# Notes on a nanobody against an octopus glutamic acid-rich protein

## The surface and the starting contacts

The surface covered by this binder is mixed. A strand edge offers backbone groups for hydrogen bonding, helices supply both greasy and acidic side chains, and lysines lie near a phenylalanine toward the end of the chain. The target is Domain-binding glutamic acid-rich 3 from Octopus, and the sequence used may be one domain of it. The binder is a nanobody, a single antibody domain that touches its target mainly through three loops, CDR1, CDR2 and CDR3. Structures and outcomes alike were computed by a structure prediction model, and no experiment has confirmed them.

Target sequence: MPVILYSTSVSGCRATKKKIESIKTVLNSKNIEFTEIDISKDVEDKNKMRSLCGNEAALPPQLFNEEEYLGDYDLFYEAVEAQDVKKFLKLE

Starting nanobody: QVQLVETGGGLVQPGGSLRLSCTASGFTVSEYNMTWYRQAPGKQRELVAVILSYGDRTNYTDSVRGRFTISRDNTKNMVYLQMNSLKPEDTAVYYCNVQRFNSWGQGTQVTVSS

Modelled complex:
Amino acid sequence: MPVILYSTSVSGCRATKKKIESIKTVLNSKNIEFTEIDISKDVEDKNKMRSLCGNEAALPPQLFNEEEYLGDYDLFYEAVEAQDVKKFLKLE
Amino acid sequence: QVQLVETGGGLVQPGGSLRLSCTASGFTVSEYNMTWYRQAPGKQRELVAVILSYGDRTNYTDSVRGRFTISRDNTKNMVYLQMNSLKPEDTAVYYCNVQRFNSWGQGTQVTVSS
Repeated sequence: MPVILYSTSVSGCRATKKKIESIKTVLNSKNIEFTEIDISKDVEDKNKMRSLCGNEAALPPQLFNEEEYLGDYDLFYEAVEAQDVKKFLKLE
Repeated sequence: QVQLVETGGGLVQPGGSLRLSCTASGFTVSEYNMTWYRQAPGKQRELVAVILSYGDRTNYTDSVRGRFTISRDNTKNMVYLQMNSLKPEDTAVYYCNVQRFNSWGQGTQVTVSS
């Protein structure tokens, strides 16, 4: 599955949880397959997410197509509002 | 083969401006995310600016937001970093990068000093 969602299941931030669930809801509603990687379960996954973003402070959620960084929740949401999600995900 | 060459660095006084250029070959800059990084002596390389292939969206590290502008010129296959209101803490070697190929240029030195 080329679409990858980096998430976390251990967050004190309700906003982070809402962002993750919103992304998953949109992907599922459009029948877009994706791999979810929970960075709270393995520090190596957190380090890989940050390395691929080019940002040592990057926080989930973050979206990728394979190893190409696509954007965070805010950019994904802009693509949703533009009805442009598949192009954003490099599926078209 | 993928190549990136940075130019435009130099010595400038605080408050001054510089425009860095990145010439790309072996790929089309509009098809990939393009980034500028910088590395000051004794510090880790840090992201400065990114321009995403989707919608030409840009993002900046907080310390440069409002002062630096990343852009690209698809007809010349080049990426730019316009740096305004330069400060001594902007002193660093600046690198252009295309993450898809993990490819970097040799860097260009920017020195901000009175």

Residues are numbered sequentially along each chain, not by an antibody scheme. In the starting model, the side chain of binder Asn33 (CDR1) hydrogen-bonded to the backbone of target Tyr69, in the strand. In CDR2, binder Ser53 hydrogen-bonded to target Lys90, and binder Tyr54 packed among target Leu75, Ala79, Asp84 and Phe88 while hydrogen-bonding to Asp84. Binder Arg57 lay against target Leu75 and formed a salt bridge with Glu78. Framework residue Leu47 rested on target Gly54.

Each round below changed the current lead, meaning the best design at that point.

## CDR1, CDR2 and CDR3 along the strand and helix

Round 1 changed Tyr32 in CDR1 to Asp and Arg100 in CDR3 to Lys. Computed binding went down, and the starting design stayed the lead. Both original side chains had only marginal contact with the target, Tyr32 with Glu68 and Arg100 with Glu66. Neither replacement was placed with confidence. A likely factor is the negative charge that Asp32 brought to an already acidic neighborhood, but the round does not separate the two changes.

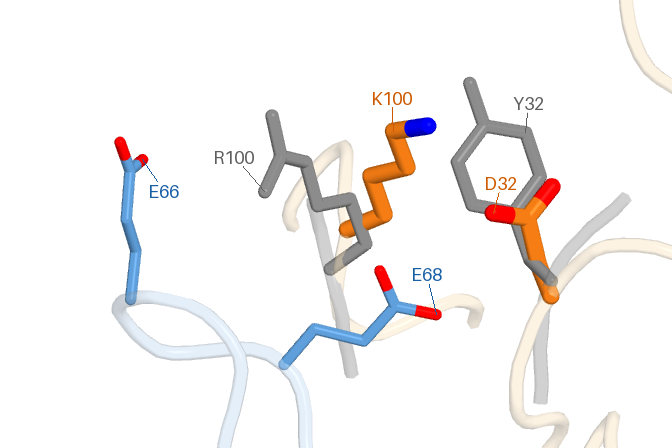
Close-up of Tyr32 to Asp and Arg100 to Lys, with the old side chains in gray, the new ones in orange, and target residues Glu66 and Glu68 in blue. Each close-up shows one of several predicted models, with close polar atoms joined by dashes; the discussion ignores those that don't recur across predictions.

Round 2 changed Tyr32 to His, Leu52 in CDR2 to Glu, and Arg57 in CDR2 to Gly. The combination was predicted to destabilize the complex, so the lead did not move. Tyr32 and Leu52 had touched the target only lightly, the latter near Leu70 and Leu75, whereas Arg57 had paired with Glu78. The model gave no dependable position for any of the three new residues. Glycine has no side chain with which to replace that salt bridge, which probably contributed.

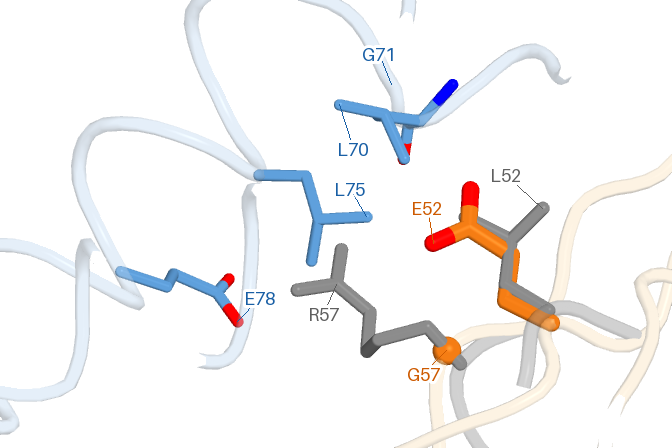
Close-up of Leu52 to Glu and Arg57 to Gly, laid onto the earlier design's pose, with target residues Leu70, Gly71, Leu75 and Glu78.

## CDR2 beside the target's last lysines

Round 3 made a single change, Ser53 in CDR2 to Trp. The predicted effect was positive, and this design became the current lead. Serine had offered one hydrogen bond to target Lys90. Tryptophan gave that up and instead packed against Lys87, Phe88 and Lys90. Elsewhere, the side chain of binder Gln99 gained a hydrogen bond to the backbone of Tyr69, and binder Arg100 settled against Glu68. The broad aromatic surface at position 53 probably suits this patch better than a small polar group does.

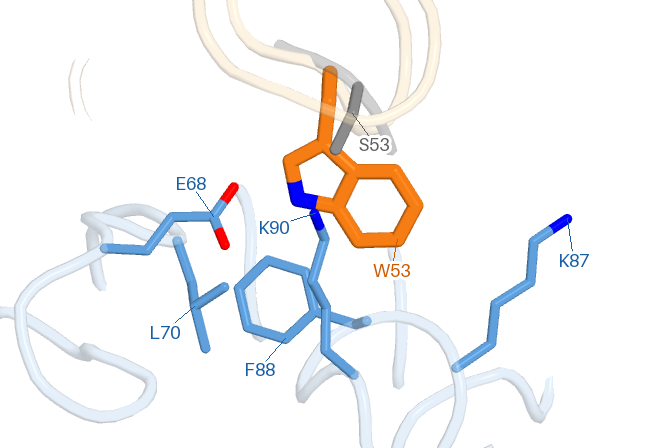
Close-up of Ser53 to Trp, with target residues Glu68, Leu70, Lys87, Phe88 and Lys90.

Round 4 changed Glu31 in CDR1 to Trp, Leu52 in CDR2 to Tyr, and Arg100 in CDR3 to Tyr. Computed binding went up again, and all three changes were carried forward. Residue 31 kept its hydrogen bond to target Lys90, which comes from the binder's backbone and so survived the swap of side chain. Tyr52 stayed on Tyr69 and added contact with Leu75, while Tyr100 remained against Glu68. Binder Tyr37 gained a hydrogen bond to the backbone of Gly54, and Tyr54 reached Glu78. In exchange, Leu47 lost its contact with Gly54, and Gln99 lost its hydrogen bonds to the backbones of Leu52 and Tyr69. The wider contact of Tyr52 may have helped, but credit cannot be divided among the three.

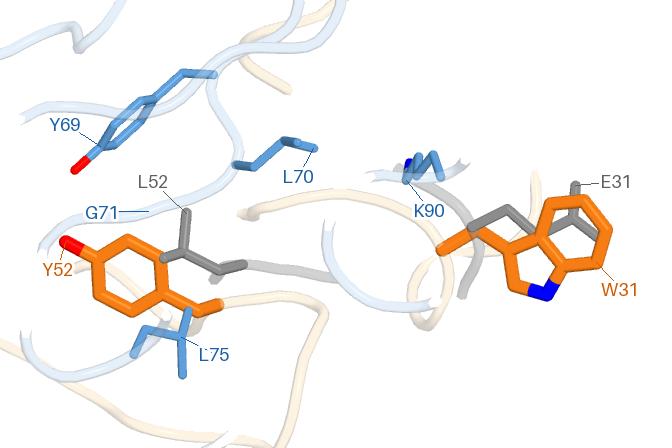
Close-up of Glu31 to Trp and Leu52 to Tyr, with target residues Tyr69, Leu70, Gly71, Leu75 and Lys90.

## Asn33 and the backbone of the strand

Round 5 changed only Asn33 in CDR1, to Leu. This was expected to hurt binding, and the lead was kept. Leu33 still packed on target Tyr69, but the hydrogen bond to that residue's backbone was gone, as was the contact between binder Tyr54 and Glu78. Leucine's side chain cannot hydrogen-bond, which is the likeliest reason for the loss.

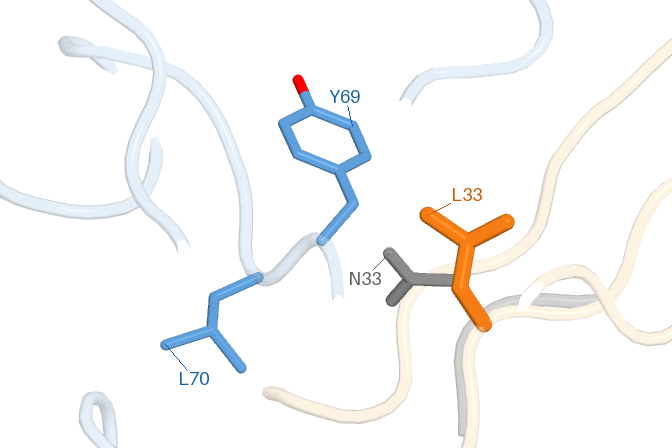
Close-up of Asn33 to Leu, with target residues Tyr69 and Leu70.

Round 6 changed Asn33 to Val, Arg57 to Ile, and Tyr100 to His. The complex was predicted to be strongly destabilized, and the lead stood. In the lead, Arg57 packed on target Asp74 and Leu75 and bridged to Glu78, Asn33 held the Tyr69 backbone, and Tyr100 lay against Glu68. None of the replacements had a trustworthy placement. Valine cannot replace the hydrogen bond and isoleucine cannot replace the salt bridge, so either loss could have contributed.

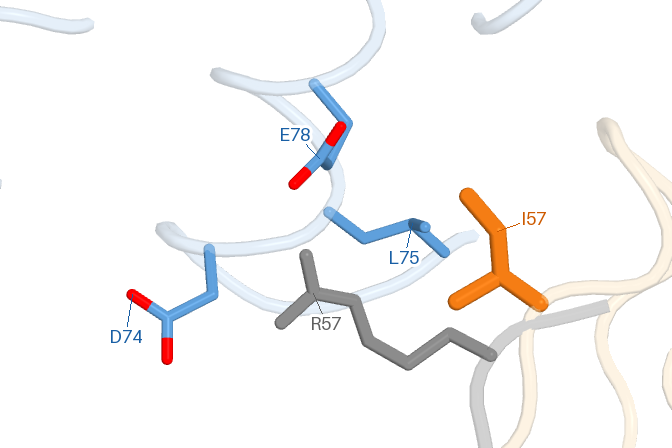
Close-up of Arg57 to Ile, with target residues Asp74, Leu75 and Glu78.

Round 7 changed Thr28 in CDR1 to Ala and Phe101 in CDR3 to Leu. Computed binding went up, and the pair joined the current lead. Neither position had a steady contact with the target before or after, so the contacts do not explain the gain. An indirect effect on the loops is possible, but nothing here shows one.

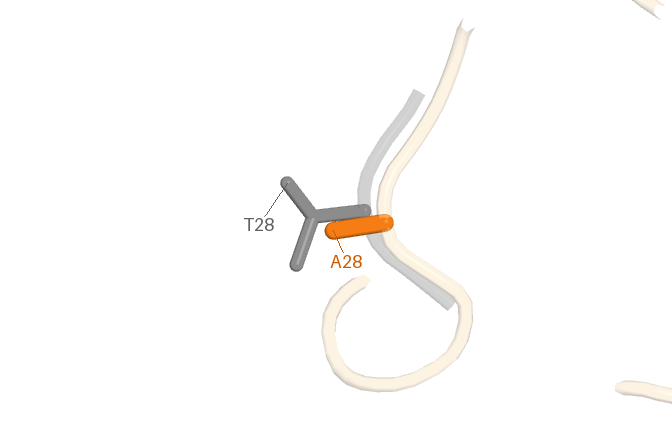
Close-up of Thr28 to Ala, with no target residue close enough to be drawn.

Round 8 changed Asn33 to Trp and Tyr100 to Met. The predicted effect was strongly negative, leaving the lead as it was. Asn33 was still bonded to the backbone of Tyr69, and Tyr100 now packed on both Glu67 and Glu68 of the target. The model was unsure where either new side chain would go. Tryptophan is far bulkier than asparagine and may not fit in its place, though Met100 could also have done harm.

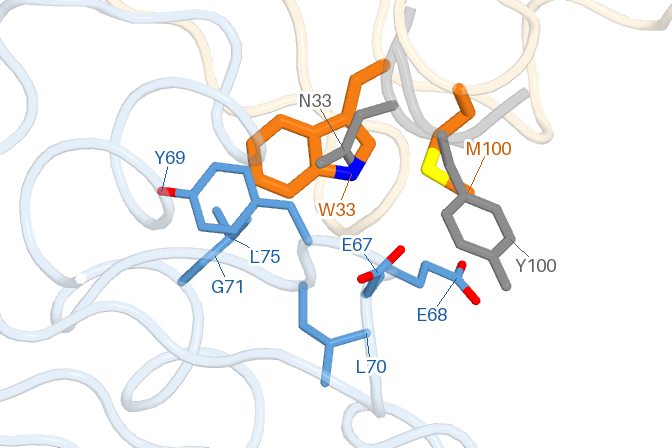
Close-up of Asn33 to Trp and Tyr100 to Met, with target residues Glu67, Glu68, Tyr69, Leu70, Gly71 and Leu75.

## CDR2 and CDR3 at either side of the strand

Round 9 changed Trp53 to Glu and Gln99 in CDR3 to Asn. Computed binding went down sharply, and neither change was kept. In the lead, Trp53 covered target Lys87, Phe88 and Lys90, while the Gln99 side chain hydrogen-bonded to the backbone of Ser51 and packed on Gly54. Neither new residue was placed reliably. Glutamate carries a charge opposite to that of the lysines but has no aromatic surface to set against Phe88, a plausible part of the loss.

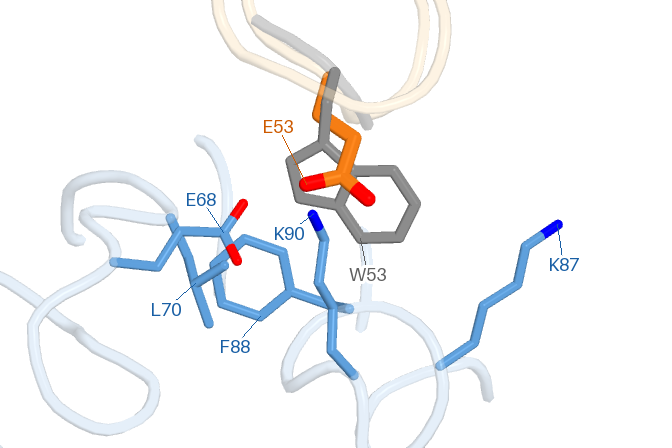
Close-up of Trp53 to Glu, laid onto the earlier design's pose, with target residues Glu68, Leu70, Lys87, Phe88 and Lys90.

Round 10 changed Gln99 to Arg and Tyr100 to Asp. This was predicted to destabilize the complex by a wide margin, and the lead was unchanged. Arg99 kept both the hydrogen bond to the Ser51 backbone and the packing on Gly54. Asp100 gained a hydrogen bond to the backbone of Tyr69 but sat near Glu68, which has the same charge. Contacts from binder Tyr32 to Glu68, Leu47 to Asn55 and Tyr52 to Tyr69 disappeared. Repulsion between the two acids is a reasonable inference, although Arg99 may have played a part.

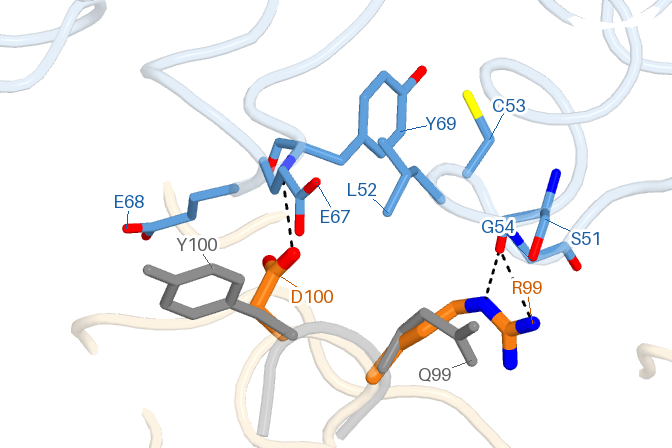
Close-up of Gln99 to Arg and Tyr100 to Asp, with target residues Ser51, Leu52, Cys53, Gly54, Glu67, Glu68 and Tyr69.

Round 11 changed Tyr52 to Leu and Tyr100 to Arg. The pair was expected to hurt binding badly, and the lead held. Arg100 formed salt bridges with target Glu66 and Glu68, and binder Arg57 gained one with Asp72. Against that, Leu52 kept Tyr69 but lost the contacts Tyr52 had made with Gly71 and Leu75. Contacts from Tyr32 to Glu68 and Leu47 to Asn55 also went, along with the hydrogen bond from Tyr37 to the Gly54 backbone. The lost packing may have outweighed the new charge pairs.

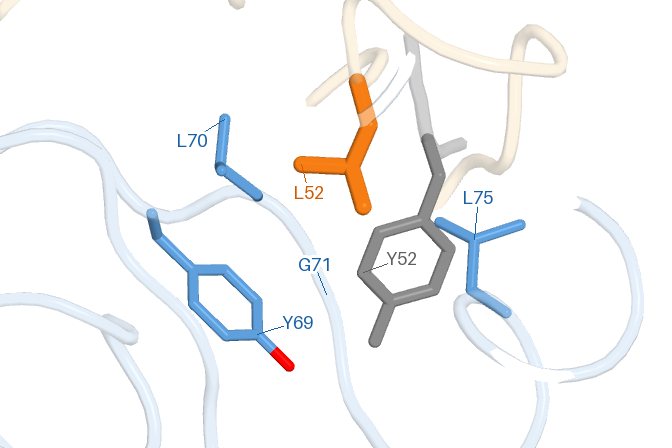
Close-up of Tyr52 to Leu, with target residues Tyr69, Leu70, Gly71 and Leu75.

Round 12 changed Tyr52 to Thr, Trp53 to Glu, and Gln99 to Gly. The predicted effect was negative and large, so the lead remained. These positions had covered target Tyr69, Gly71 and Leu75, then Lys87, Phe88 and Lys90, then Ser51 and Gly54. No replacement had a settled position. Two aromatic side chains were removed at once, and the loss of their packing is a likely cause, with the share of each unknown.

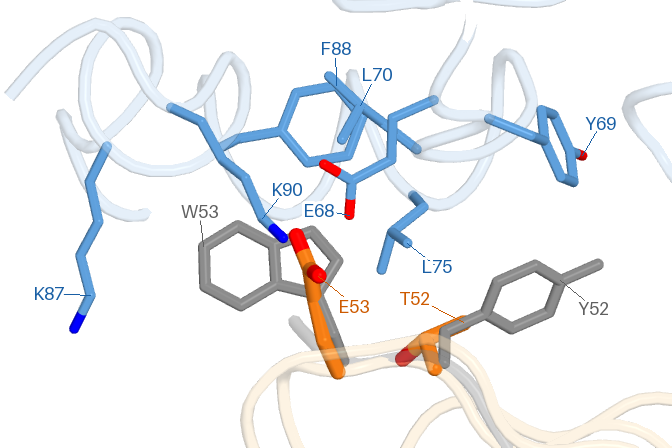
Close-up of Tyr52 to Thr and Trp53 to Glu, laid onto the earlier design's pose, with target residues Glu68, Tyr69, Leu70, Leu75, Lys87, Phe88 and Lys90.

## Tyr54 and Arg57 over the helices

Round 13 changed Tyr54 in CDR2 to Ser, Arg57 to His, and Tyr100 to Leu. Computed binding fell steeply, and the lead stayed in place. Tyr54 had packed on target Leu75, Ala79, Asp84 and Phe88 and hydrogen-bonded to Asp84, next to the salt bridge from Arg57 to Glu78. The new side chains could not be located with any certainty. Serine is too small to cover what the tyrosine ring covered, which probably cost something, but the three effects are entangled.

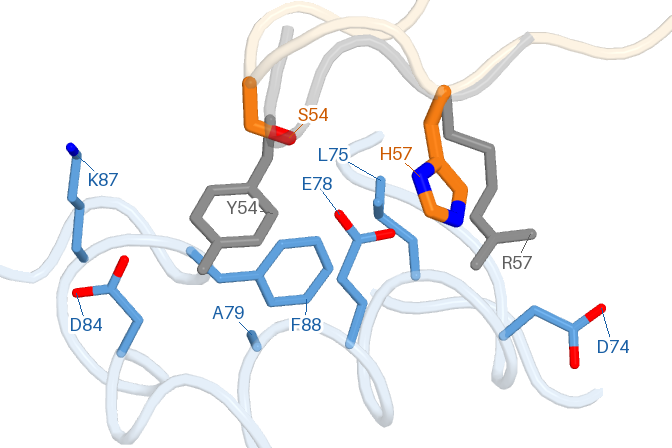
Close-up of Tyr54 to Ser and Arg57 to His, laid onto the earlier design's pose, with target residues Asp74, Leu75, Glu78, Ala79, Asp84, Lys87 and Phe88.

## CDR1 and CDR3 against the target's backbone

Round 14 changed Asn33 to Ile and Gln99 to Thr. The complex was predicted to be much less stable, and the lead was retained. Both original side chains hydrogen-bonded to target backbone, Asn33 at Tyr69 and Gln99 at Ser51. Neither substitute was modelled with conviction. Isoleucine cannot hydrogen-bond through its side chain, and threonine's is shorter than glutamine's, so both anchors may have been lost.

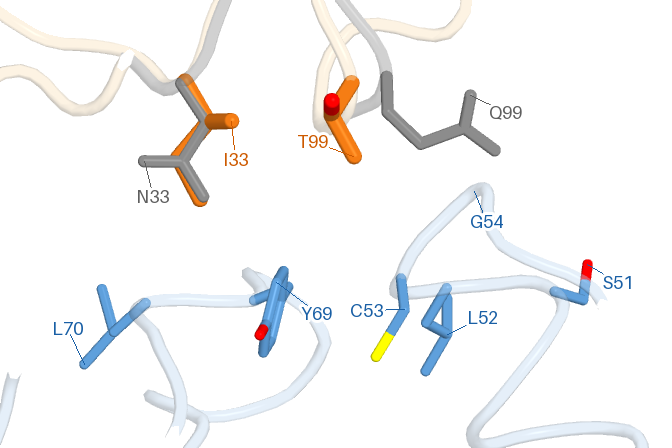
Close-up of Asn33 to Ile and Gln99 to Thr, laid onto the earlier design's pose, with target residues Ser51, Leu52, Cys53, Gly54, Tyr69 and Leu70.

## CDR2 and CDR3 together

Round 15 changed Tyr54 to Lys, Arg57 to Leu, and Tyr100 to Trp. This was expected to hurt severely, and nothing was carried forward. The positions involved had met target Leu75, Ala79, Asp84 and Phe88, then Asp74, Leu75 and Glu78, then Glu67 and Glu68. All three replacements lacked a clear placement. Leucine has no charge to offer Glu78, one probable loss among several.

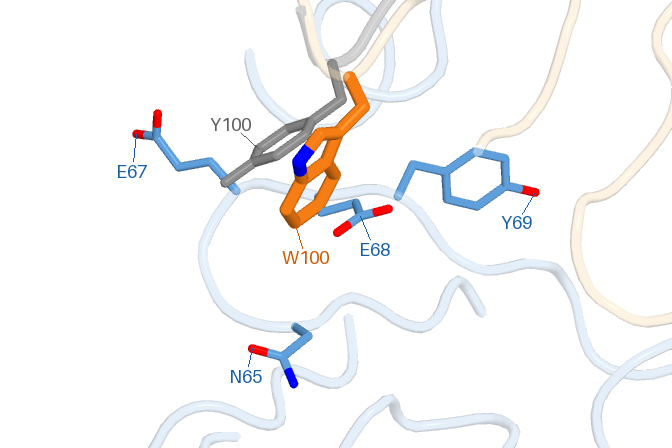
Close-up of Tyr100 to Trp, laid onto the earlier design's pose, with target residues Asn65, Glu67, Glu68 and Tyr69.

Round 16 changed Trp53 to Asp, Gln99 to Met, and Tyr100 to Lys. Computed binding dropped by a large amount, and the lead was not replaced. Trp53 had packed on target Lys87, Phe88 and Lys90, Gln99 had held Ser51 and Gly54, and Tyr100 had rested on Glu67 and Glu68. The model committed to no position for the new residues. Aspartate, like glutamate before it, has no aromatic surface for Phe88, which may account for some of the drop.

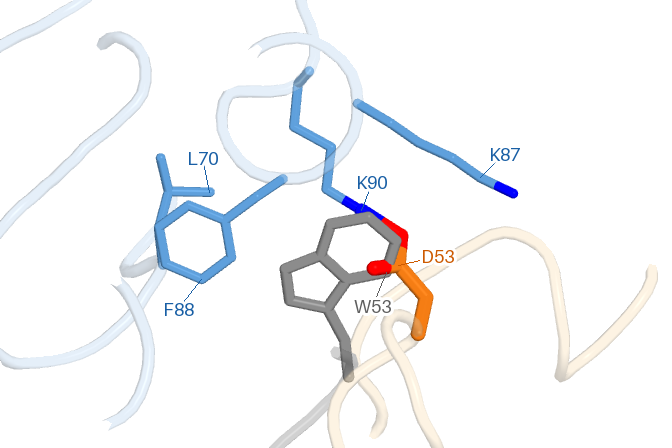
Close-up of Trp53 to Asp, with target residues Leu70, Lys87, Phe88 and Lys90.

Round 17 changed Asn33 to Phe, Trp53 to Ile, and Gly55 in CDR2 to His. The predicted effect was heavily negative, and the lead persisted. Gly55 had only grazed target Glu78, while Asn33 and Trp53 made the contacts already described. None of the three new side chains settled convincingly. Phenylalanine cannot form the hydrogen bond that Asn33 made, a likely contributor, though the round cannot isolate it.

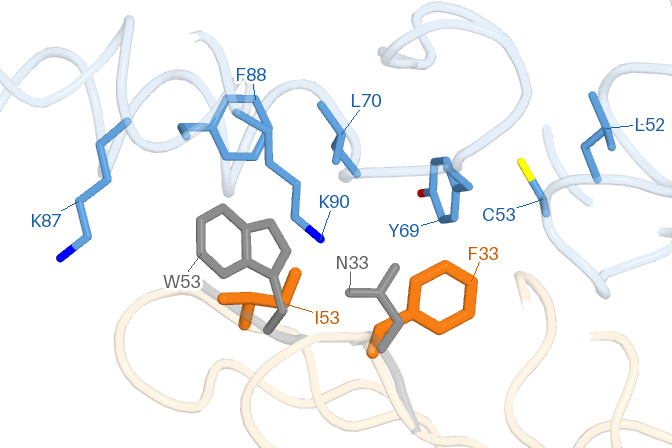
Close-up of Asn33 to Phe and Trp53 to Ile, laid onto the earlier design's pose, with target residues Leu52, Cys53, Tyr69, Leu70, Lys87, Phe88 and Lys90.

Round 18 changed Asn33 to Val and nothing else. On its own, this was predicted to destabilize the complex greatly, and the lead was kept. The hydrogen bond to the Tyr69 backbone was replaced by slight contact with Tyr69 and Leu70. Since valine's side chain cannot hydrogen-bond, the lost bond is the natural explanation.

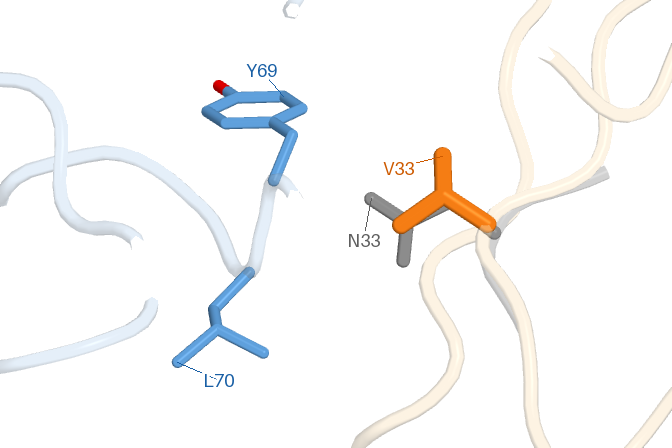
Close-up of Asn33 to Val, with target residues Tyr69 and Leu70.

Round 19 changed Tyr54 to Arg and Tyr100 to Glu. Computed binding went far down, and the lead was left unaltered. Tyr54 had combined packing on target Leu75, Ala79 and Phe88 with a hydrogen bond to Asp84, and Tyr100 had lain on Glu67 and Glu68. Neither replacement was confidently positioned. Glu100 would bring negative charge toward two target glutamates, a probable penalty, but Arg54 may have added its own.

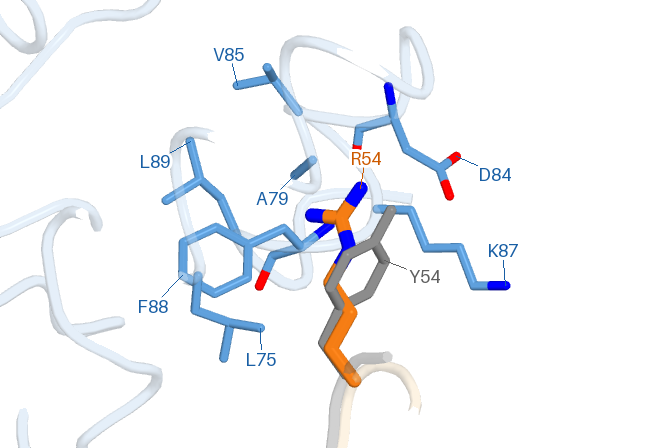
Close-up of Tyr54 to Arg, laid onto the earlier design's pose, with target residues Leu75, Ala79, Asp84, Val85, Lys87, Phe88 and Leu89.

## The whole interface and what it asks for

The best design overall was the lead set in round 7. It carries Ala28, Trp31, Tyr52, Trp53, Tyr100 and Leu101, and its computed binding is far better than that of the starting design.

Final nanobody: QVQLVETGGGLVQPGGSLRLSCTASGFAVSWYNMTWYRQAPGKQRELVAVIYWYGDRTNYTDSVRGRFTISRDNTKNMVYLQMNSLKPEDTAVYYCNVQYLNSWGQGTQVTVSS

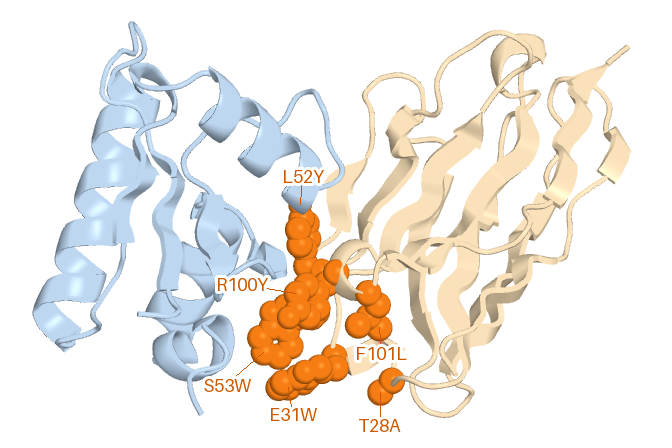
The whole final complex, with the target in pale blue, the binder in pale orange, and the side chains that differ from the start shown as orange spheres.

The predictions favor a binder that spreads aromatic side chains over this surface and anchors them with a few specific polar contacts. The clearest evidence comes from positions changed alone. At 53, tryptophan over target Lys87, Phe88 and Lys90 improved on serine. Glutamate, aspartate and isoleucine there all appeared in much weaker designs, though always with other changes. At 33, asparagine is favored for its side-chain hydrogen bond to the Tyr69 backbone. Leucine alone was worse and valine alone far worse, so greasy replacements are best avoided.

Other positions call for more caution, because their changes came in groups. Tyrosine at 52 and 54, arginine at 57 near Glu78, and glutamine at 99 on the Ser51 backbone are the side chains to keep, since every later replacement of them came with a large predicted loss. Tyrosine at 100 follows the same pattern. Acidic residues there would face target Glu67 and Glu68, yet lysine and arginine fared no better in their combinations, so opposite charge alone does not seem to be enough. Trp31 arrived in a favorable group, and its hydrogen bond to Lys90 comes from the backbone, so the value of its side chain remains untested. The gain from Ala28 and Leu101 is still unexplained by contacts.